Interviewer: The target is a bacterial ASCH domain-containing protein: MPRNMSFSMTTQQMRKQTKTVTRRFGWNFLKAGEVVNVVEKTMGLRKGEKIKHLCQVKILSVRSEPLNAITQEDCAREGFPDMSPDNFVHMLVQHYRVDPTQSVNRIEFEFLP

The starting design is a 65-residue minibinder: MEEFLRFARRFDRRANRIFDRFDEAISSASSESRKARLRRSFRRLMAGHNAAVAEIEAIKRRLSQ

The predicted pose of the binder on its target:
Amino acid sequence: MPRNMSFSMTTQQMRKQTKTVTRRFGWNFLKAGEVVNVVEKTMGLRKGEKIKHLCQVKILSVRSEPLNAITQEDCAREGFPDMSPDNFVHMLVQHYRVDPTQSVNRIEFEFLP
Amino acid sequence: MEEFLRFARRFDRRANRIFDRFDEAISSASSESRKARLRRSFRRLMAGHNAAVAEIEAIKRRLSQ
């Protein structure tokens, strides 16, 4: 059974299928060719409420890189086409309070029907 | 070897679920003090997880030689 990956901050980009990469600090054993379920959230569910599955994606690549190595192209692929790389990095640094050079896993994927 | 690989995958799956929960909790926290506590816990968890992954990868390498 495919694993669930939460996209609570970029749910709209996943519904519109405009996001094709995601940066995660975990998922160290995820491999190209794996299928994962895109879910809206895993917390804050009401009693009896099920996790909402939005779609499935197939993993194309996983690589480790510094957070601040992101390119303008990847900002668009992350779902923030009007955000500069510096601003994208700042957003994540503020969210997590991590060093901008912190290693992150860049996960590239394609949507399945 | 196969049992070890099953352990590594189970370990990774559990950690990923916890990371996603922290991410959601940070995003939804209403106060800066709560956010600060969640961030510190997340970074501590990330550091411990990274160390564990390095150990797992080292063991996998030795067993495949």

Where do they meet?

Designer: Two binder helices cover a site made largely of target loops, including Phe25 to Phe29 and Thr42 to Met43, plus a helix end bearing His95 and Tyr96. The structures are modeled, so every effect on binding is a prediction, not a measurement.

Interviewer: If we make Asp12→Glu + Asn16→Ser in the starting binder, do we lose affinity?

Designer: Yes, predicted affinity falls. Ser16 keeps the hydrogen bond to target Trp27, but the longer Glu12 loses the salt bridge to target Arg3 and the bond to target Asn28's backbone.

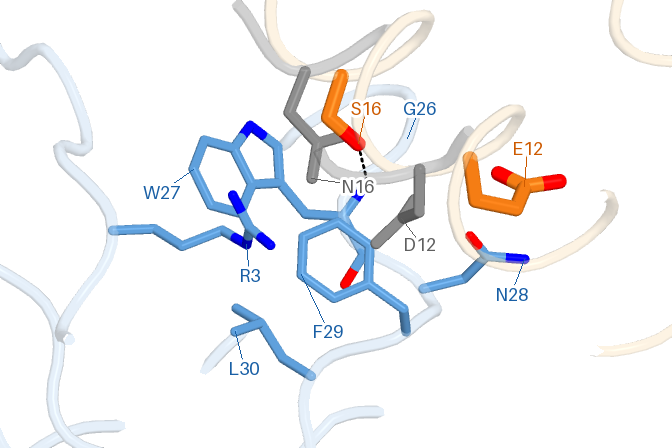
Asp12→Glu + Asn16→Ser, old side chains gray and new orange, with target Arg3, Trp27 and Asn28 in blue. Each close-up shows one of several predicted models, with close polar atoms joined by dashes; some don't hold up in repeat predictions, and the text doesn't count them.

Interviewer: Does Ala8→Arg + Arg39→Met reduce affinity?

Designer: Yes, modeled affinity drops sharply. Ala8 only grazes target Phe29, while Arg39 bonds to the backbone of target Gln94 and His95, which methionine's side chain cannot do. That may matter, but the mutant has no reliable pose.

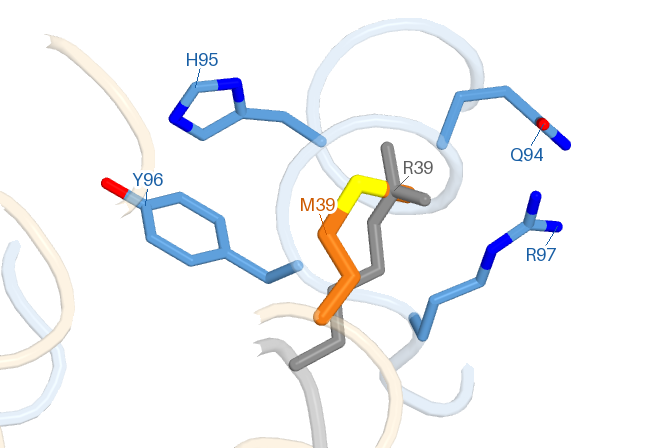
Arg39→Met beside target Gln94 to Arg97.

Interviewer: What's the likely effect of Asp12→Glu + Glu24→Asp?

Designer: A predicted loss. Both charges survive, but their reach changes, possibly disturbing Asp12's bonds or Glu24's to target Ser6 and Thr42. The new contacts are uncertain.

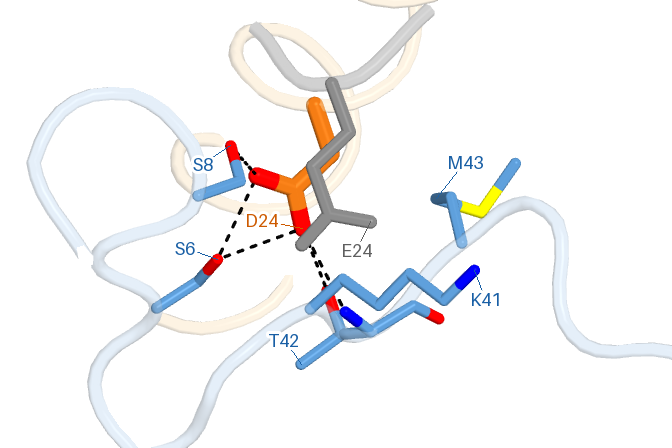
Glu24→Asp near target Ser6, Thr42 and Met43.

Interviewer: If we make Asp12→Val + Asp20→His + Phe42→Ile, do we lose affinity?

Designer: Yes, computed affinity falls steeply. The swaps remove acids paired with target Arg3 and Arg24, and a ring lying against target Phe25 and Tyr96. No single swap can be blamed.

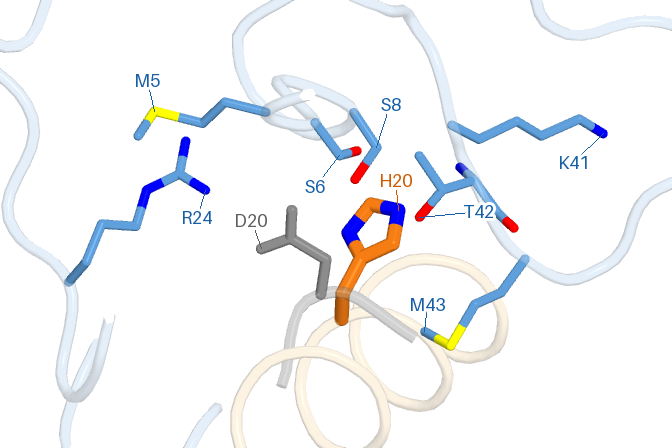
Asp20→His near target Ser6 and Arg24.

Interviewer: Does Glu24→Asp + Arg39→Val reduce affinity?

Designer: Yes, a large decrease is expected. Valine's side chain cannot replace arginine's bonds to the target backbone, and Asp24 has less reach toward target Thr42, though the mutant's placement is unresolved.

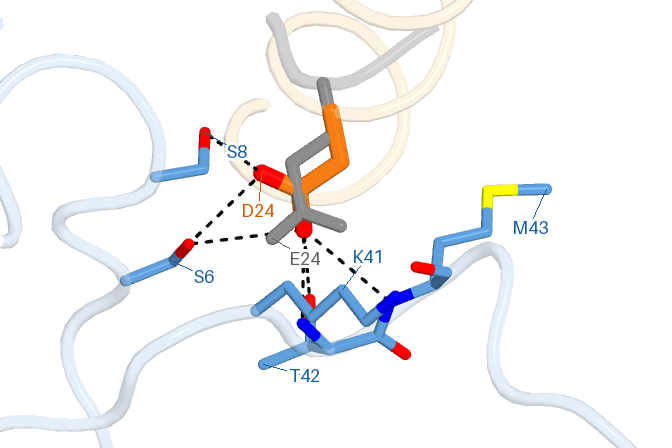
Glu24→Asp with target Ser6, Lys41 and Thr42.

Interviewer: What's the likely effect of Asp23→Thr + Phe42→Trp?

Designer: Weaker predicted binding. Asp23 hydrogen-bonds to target His95 and Tyr96, and Phe42 touches the same tyrosine. Threonine may miss those bonds and tryptophan may crowd the site, but no dependable pose confirms either.

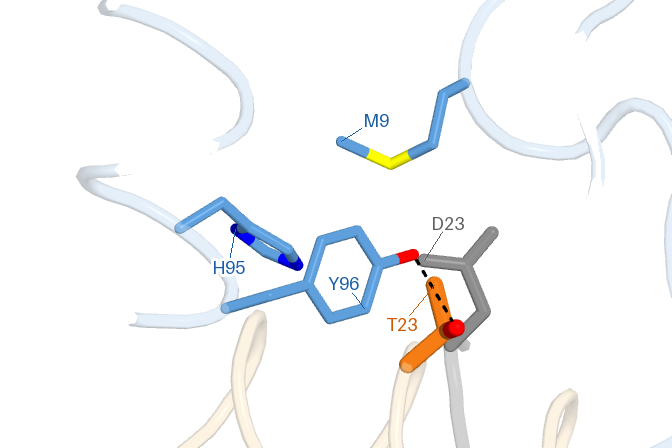
Asp23→Thr beside target Met9, His95 and Tyr96.

Interviewer: If we make Phe19→Trp + Ala25→Gly + Arg43→Met, do we lose affinity?

Designer: Yes, modeled affinity falls. The geometry is unclear, but methionine gives up Arg43's bonds to the backbone of target Tyr96 and Arg97. Glycine might also loosen the helix, and tryptophan adds bulk near target Gly26.

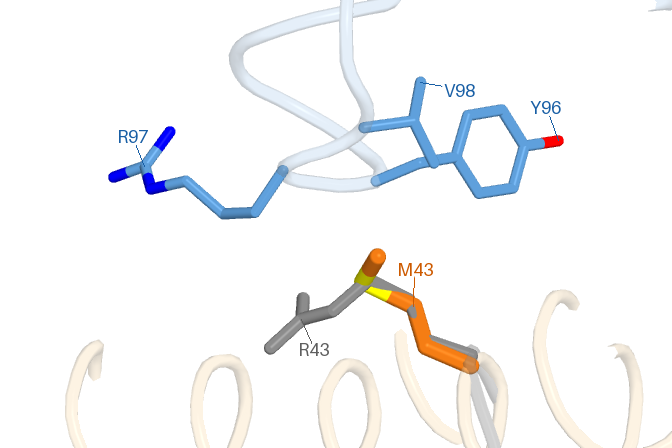
Arg43→Met, overlaid on the earlier pose, near target Tyr96, Arg97 and Val98.

Interviewer: Does Asp23→Glu + Arg39→Gln reduce affinity?

Designer: No, predicted affinity seems steady. Glu23 trades bonds with target His95 and Tyr96 for one with target Ser8. Gln39 keeps a backbone bond to His95 and removes a positive charge near target Arg97. Gains and losses may cancel.

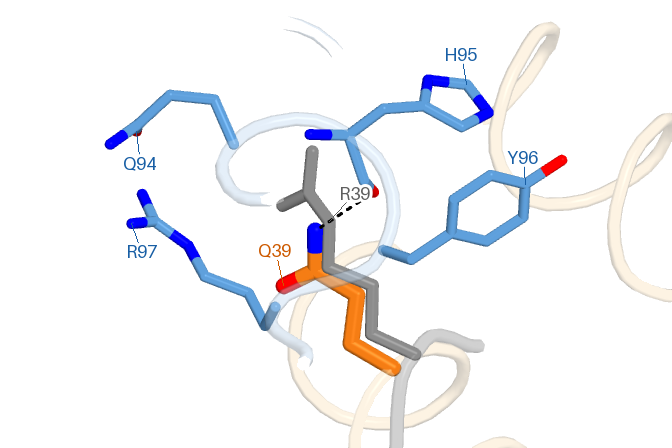
Arg39→Gln beside target His95 and Arg97.

Interviewer: What's the likely effect of Arg13→Asp + Phe19→Tyr?

Designer: No real change is predicted. Asp13 turns a like-charge pairing with target Arg3 into a salt bridge, and Tyr19 adds contact with target Phe25. The contacts don't explain the lack of benefit. The start remains the current lead.

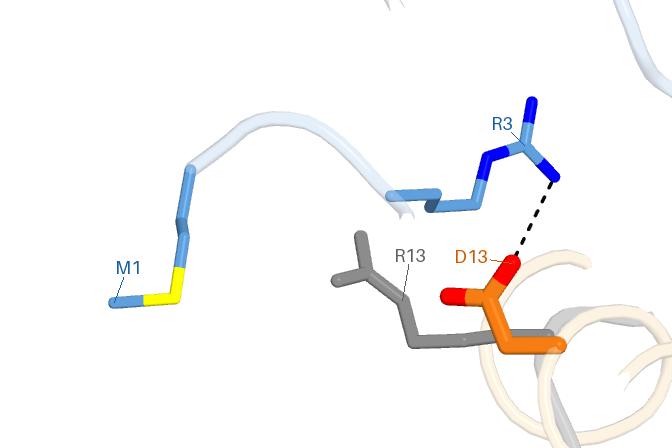
Arg13→Asp near target Met1 and Arg3.

Interviewer: If we make Asn16→Gly + Met46→Leu, do we lose affinity?

Designer: No, we gain a great deal of predicted affinity, and this becomes the current lead. Gly16 bonds to target Trp27 through its own backbone, and binder Asp12 and Arg17 gain contacts there, though Asp12 loses its salt bridge. Leu46, like methionine, rests against target Phe25 and Gln102, perhaps fitting better. Either swap could be responsible.

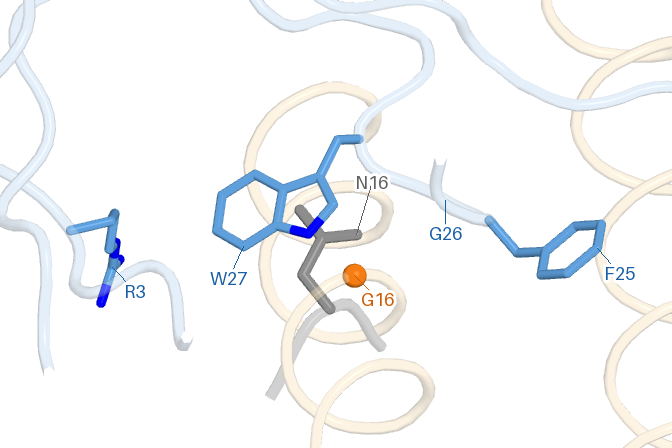
Asn16→Gly beside target Gly26 and Trp27.

Interviewer: Does Phe42→Gly + Arg43→Leu reduce that lead's affinity?

Designer: Yes, computed affinity plunges, leaving no trustworthy pose. Glycine removes the ring against target Phe25 and Tyr96, and leucine cannot supply arginine's hydrogen bonds, so that patch probably loses both packing and polar support.

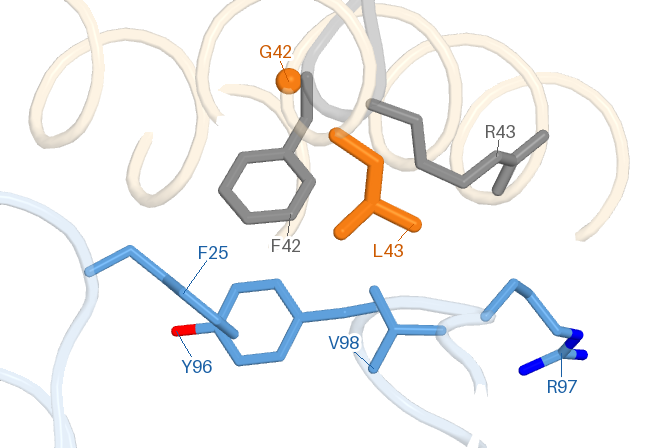
Phe42→Gly + Arg43→Leu, overlaid on the earlier pose, near target Phe25, Tyr96 and Arg97.

Interviewer: What's the likely effect of Arg13→Lys + Arg39→Gln?

Designer: A predicted gain, and both swaps join the current lead. Gln39 keeps the backbone bonds to target Gln94 and His95, plausibly with less repulsion from target Arg97. Position 13 moves from target Trp27 and Glu34 to Arg3, and binder Asp12 regains its salt bridge, so the credit can't be divided.

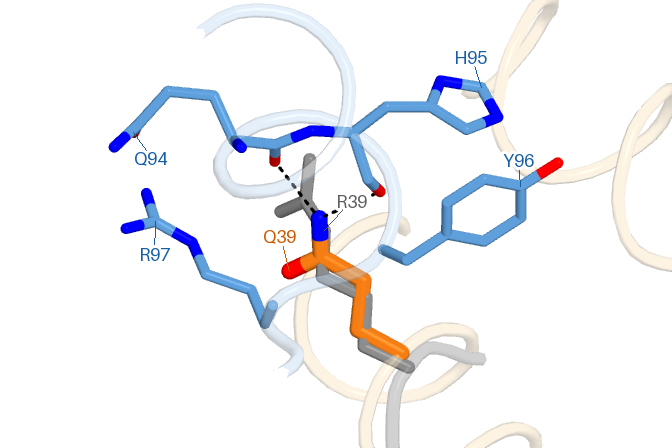
Arg39→Gln with target Gln94, His95 and Arg97.

Interviewer: If we make Phe19→Asn + Asp20→Gln, do we lose affinity?

Designer: Yes, expected affinity falls heavily. We give up a ring covering target Phe25 and Gly26 and the charge paired with target Arg24. Both could matter, but where the replacements sit is unclear.

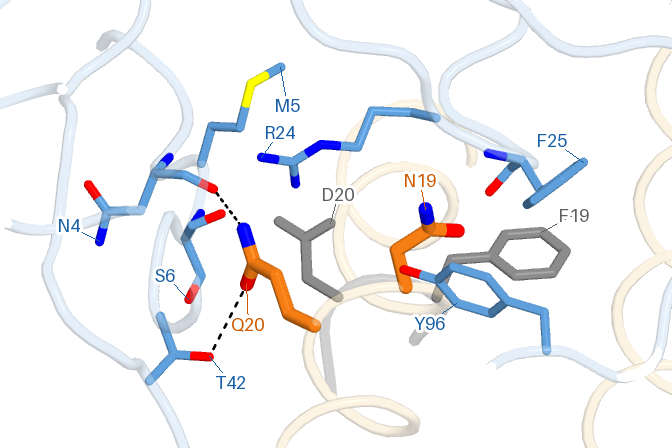
Phe19→Asn + Asp20→Gln near target Ser6, Arg24 and Phe25.

Interviewer: Does Asp12→Glu + Glu24→Arg + Lys60→Tyr reduce affinity?

Designer: Yes, modeled affinity decreases greatly. Glu12 may misfit the target's Trp27 to Phe29 loop, and Arg24 brings positive charge toward target Lys41, whereas Lys60 only brushes target Phe29. Without a settled pose, these are inferences.

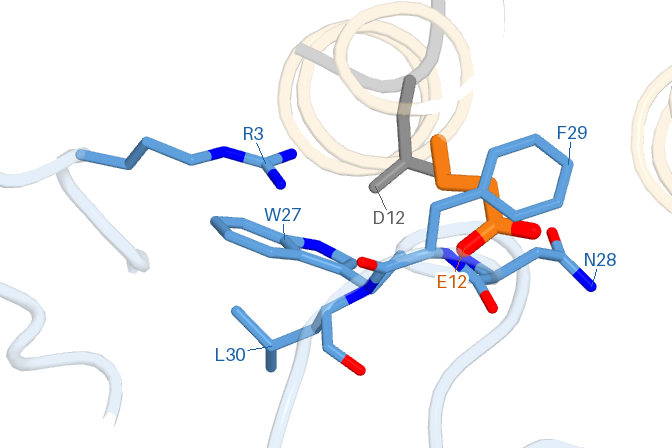
Asp12→Glu, overlaid on the earlier pose, near target Arg3, Asn28 and Phe29.

Interviewer: What's the likely effect of Gly16→Asn + Glu24→Leu + Ile56→Met?

Designer: Stronger predicted binding, making this the current lead. Asn16 restores its bond to target Trp27's backbone, Leu24 exchanges glutamate's hydrogen bonds for nonpolar contact with target Met43, and Met56 stays against target Phe29. Gaining without glycine hints that Leu46 mattered earlier, though no mutant isolates it.

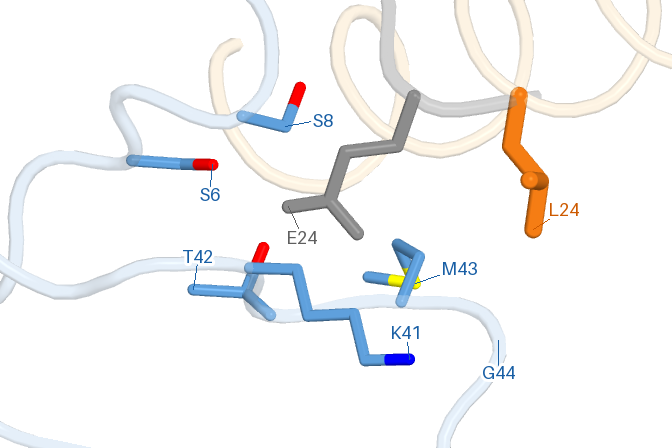
Glu24→Leu beside target Thr42 and Met43.

Interviewer: If we make Phe4→Pro + Arg17→Gln, do we lose affinity?

Designer: Yes, computed affinity falls. Gln17 still touches target Met43, but Pro4 loses phenylalanine's contact with target Phe29 and may distort the helix, making it the likelier cause.

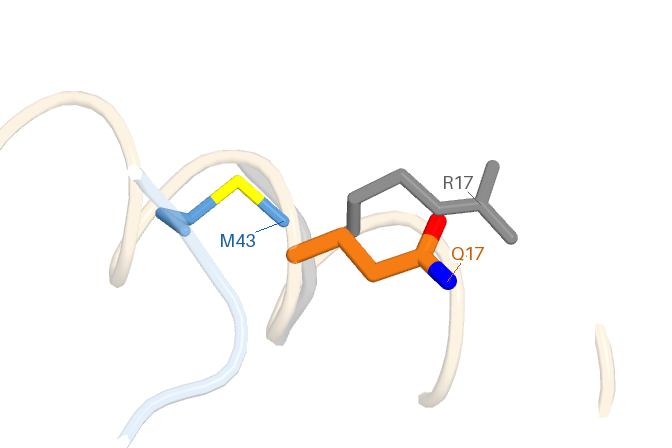
Arg17→Gln beside target Met43.

Interviewer: Does Asp23→Tyr + Gln39→Tyr reduce affinity?

Designer: Yes, predicted affinity drops sharply. Both tyrosines touch target Tyr96, but these positions lose their hydrogen bonds to target Gln94, His95 and Tyr96, and binder Arg43 lets go of target Arg97. Bulk apparently cannot replace those bonds.

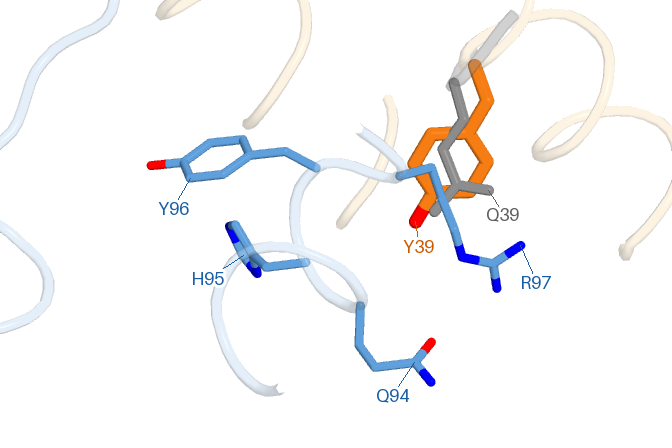
Gln39→Tyr near target Gln94 to Arg97.

Interviewer: Which design ranks best overall?

Designer: The one carrying Arg13→Lys + Glu24→Leu + Arg39→Gln + Met46→Leu + Ile56→Met, with a confidently modeled interface and far better predicted binding than the start: MEEFLRFARRFDKRANRIFDRFDLAISSASSESRKARLQRSFRRLLAGHNAAVAEMEAIKRRLSQ

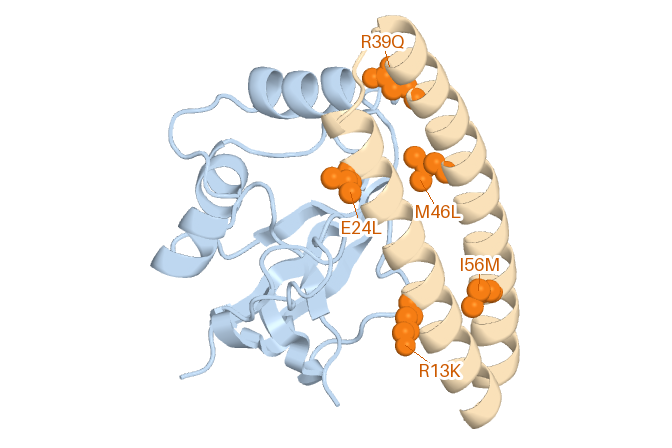
The final complex, target pale blue and binder pale orange, with side chains that differ from the start as orange spheres.

Interviewer: What does this target want from a binder?

Designer: The predictions favor nonpolar packing framed by well-placed hydrogen bonds. Binder Phe19, Phe42 and Leu46 cover target Phe25, binder Phe4 and Met56 meet target Phe29, and binder Leu24 meets target Met43.

They also favor short acids at binder positions 12, 20 and 23, facing target Asn28, Thr42 and His95 respectively. Along the target backbone from Gln94 to Arg97, they prefer hydrogen-bond donors: neutral glutamine at 39 and arginine at 43.

They disfavor lengthening Asp12, replacing Phe42, putting proline at 4, or placing hydrophobic side chains at 39 or 43. Every mutant combines swaps, so each preference is an inference.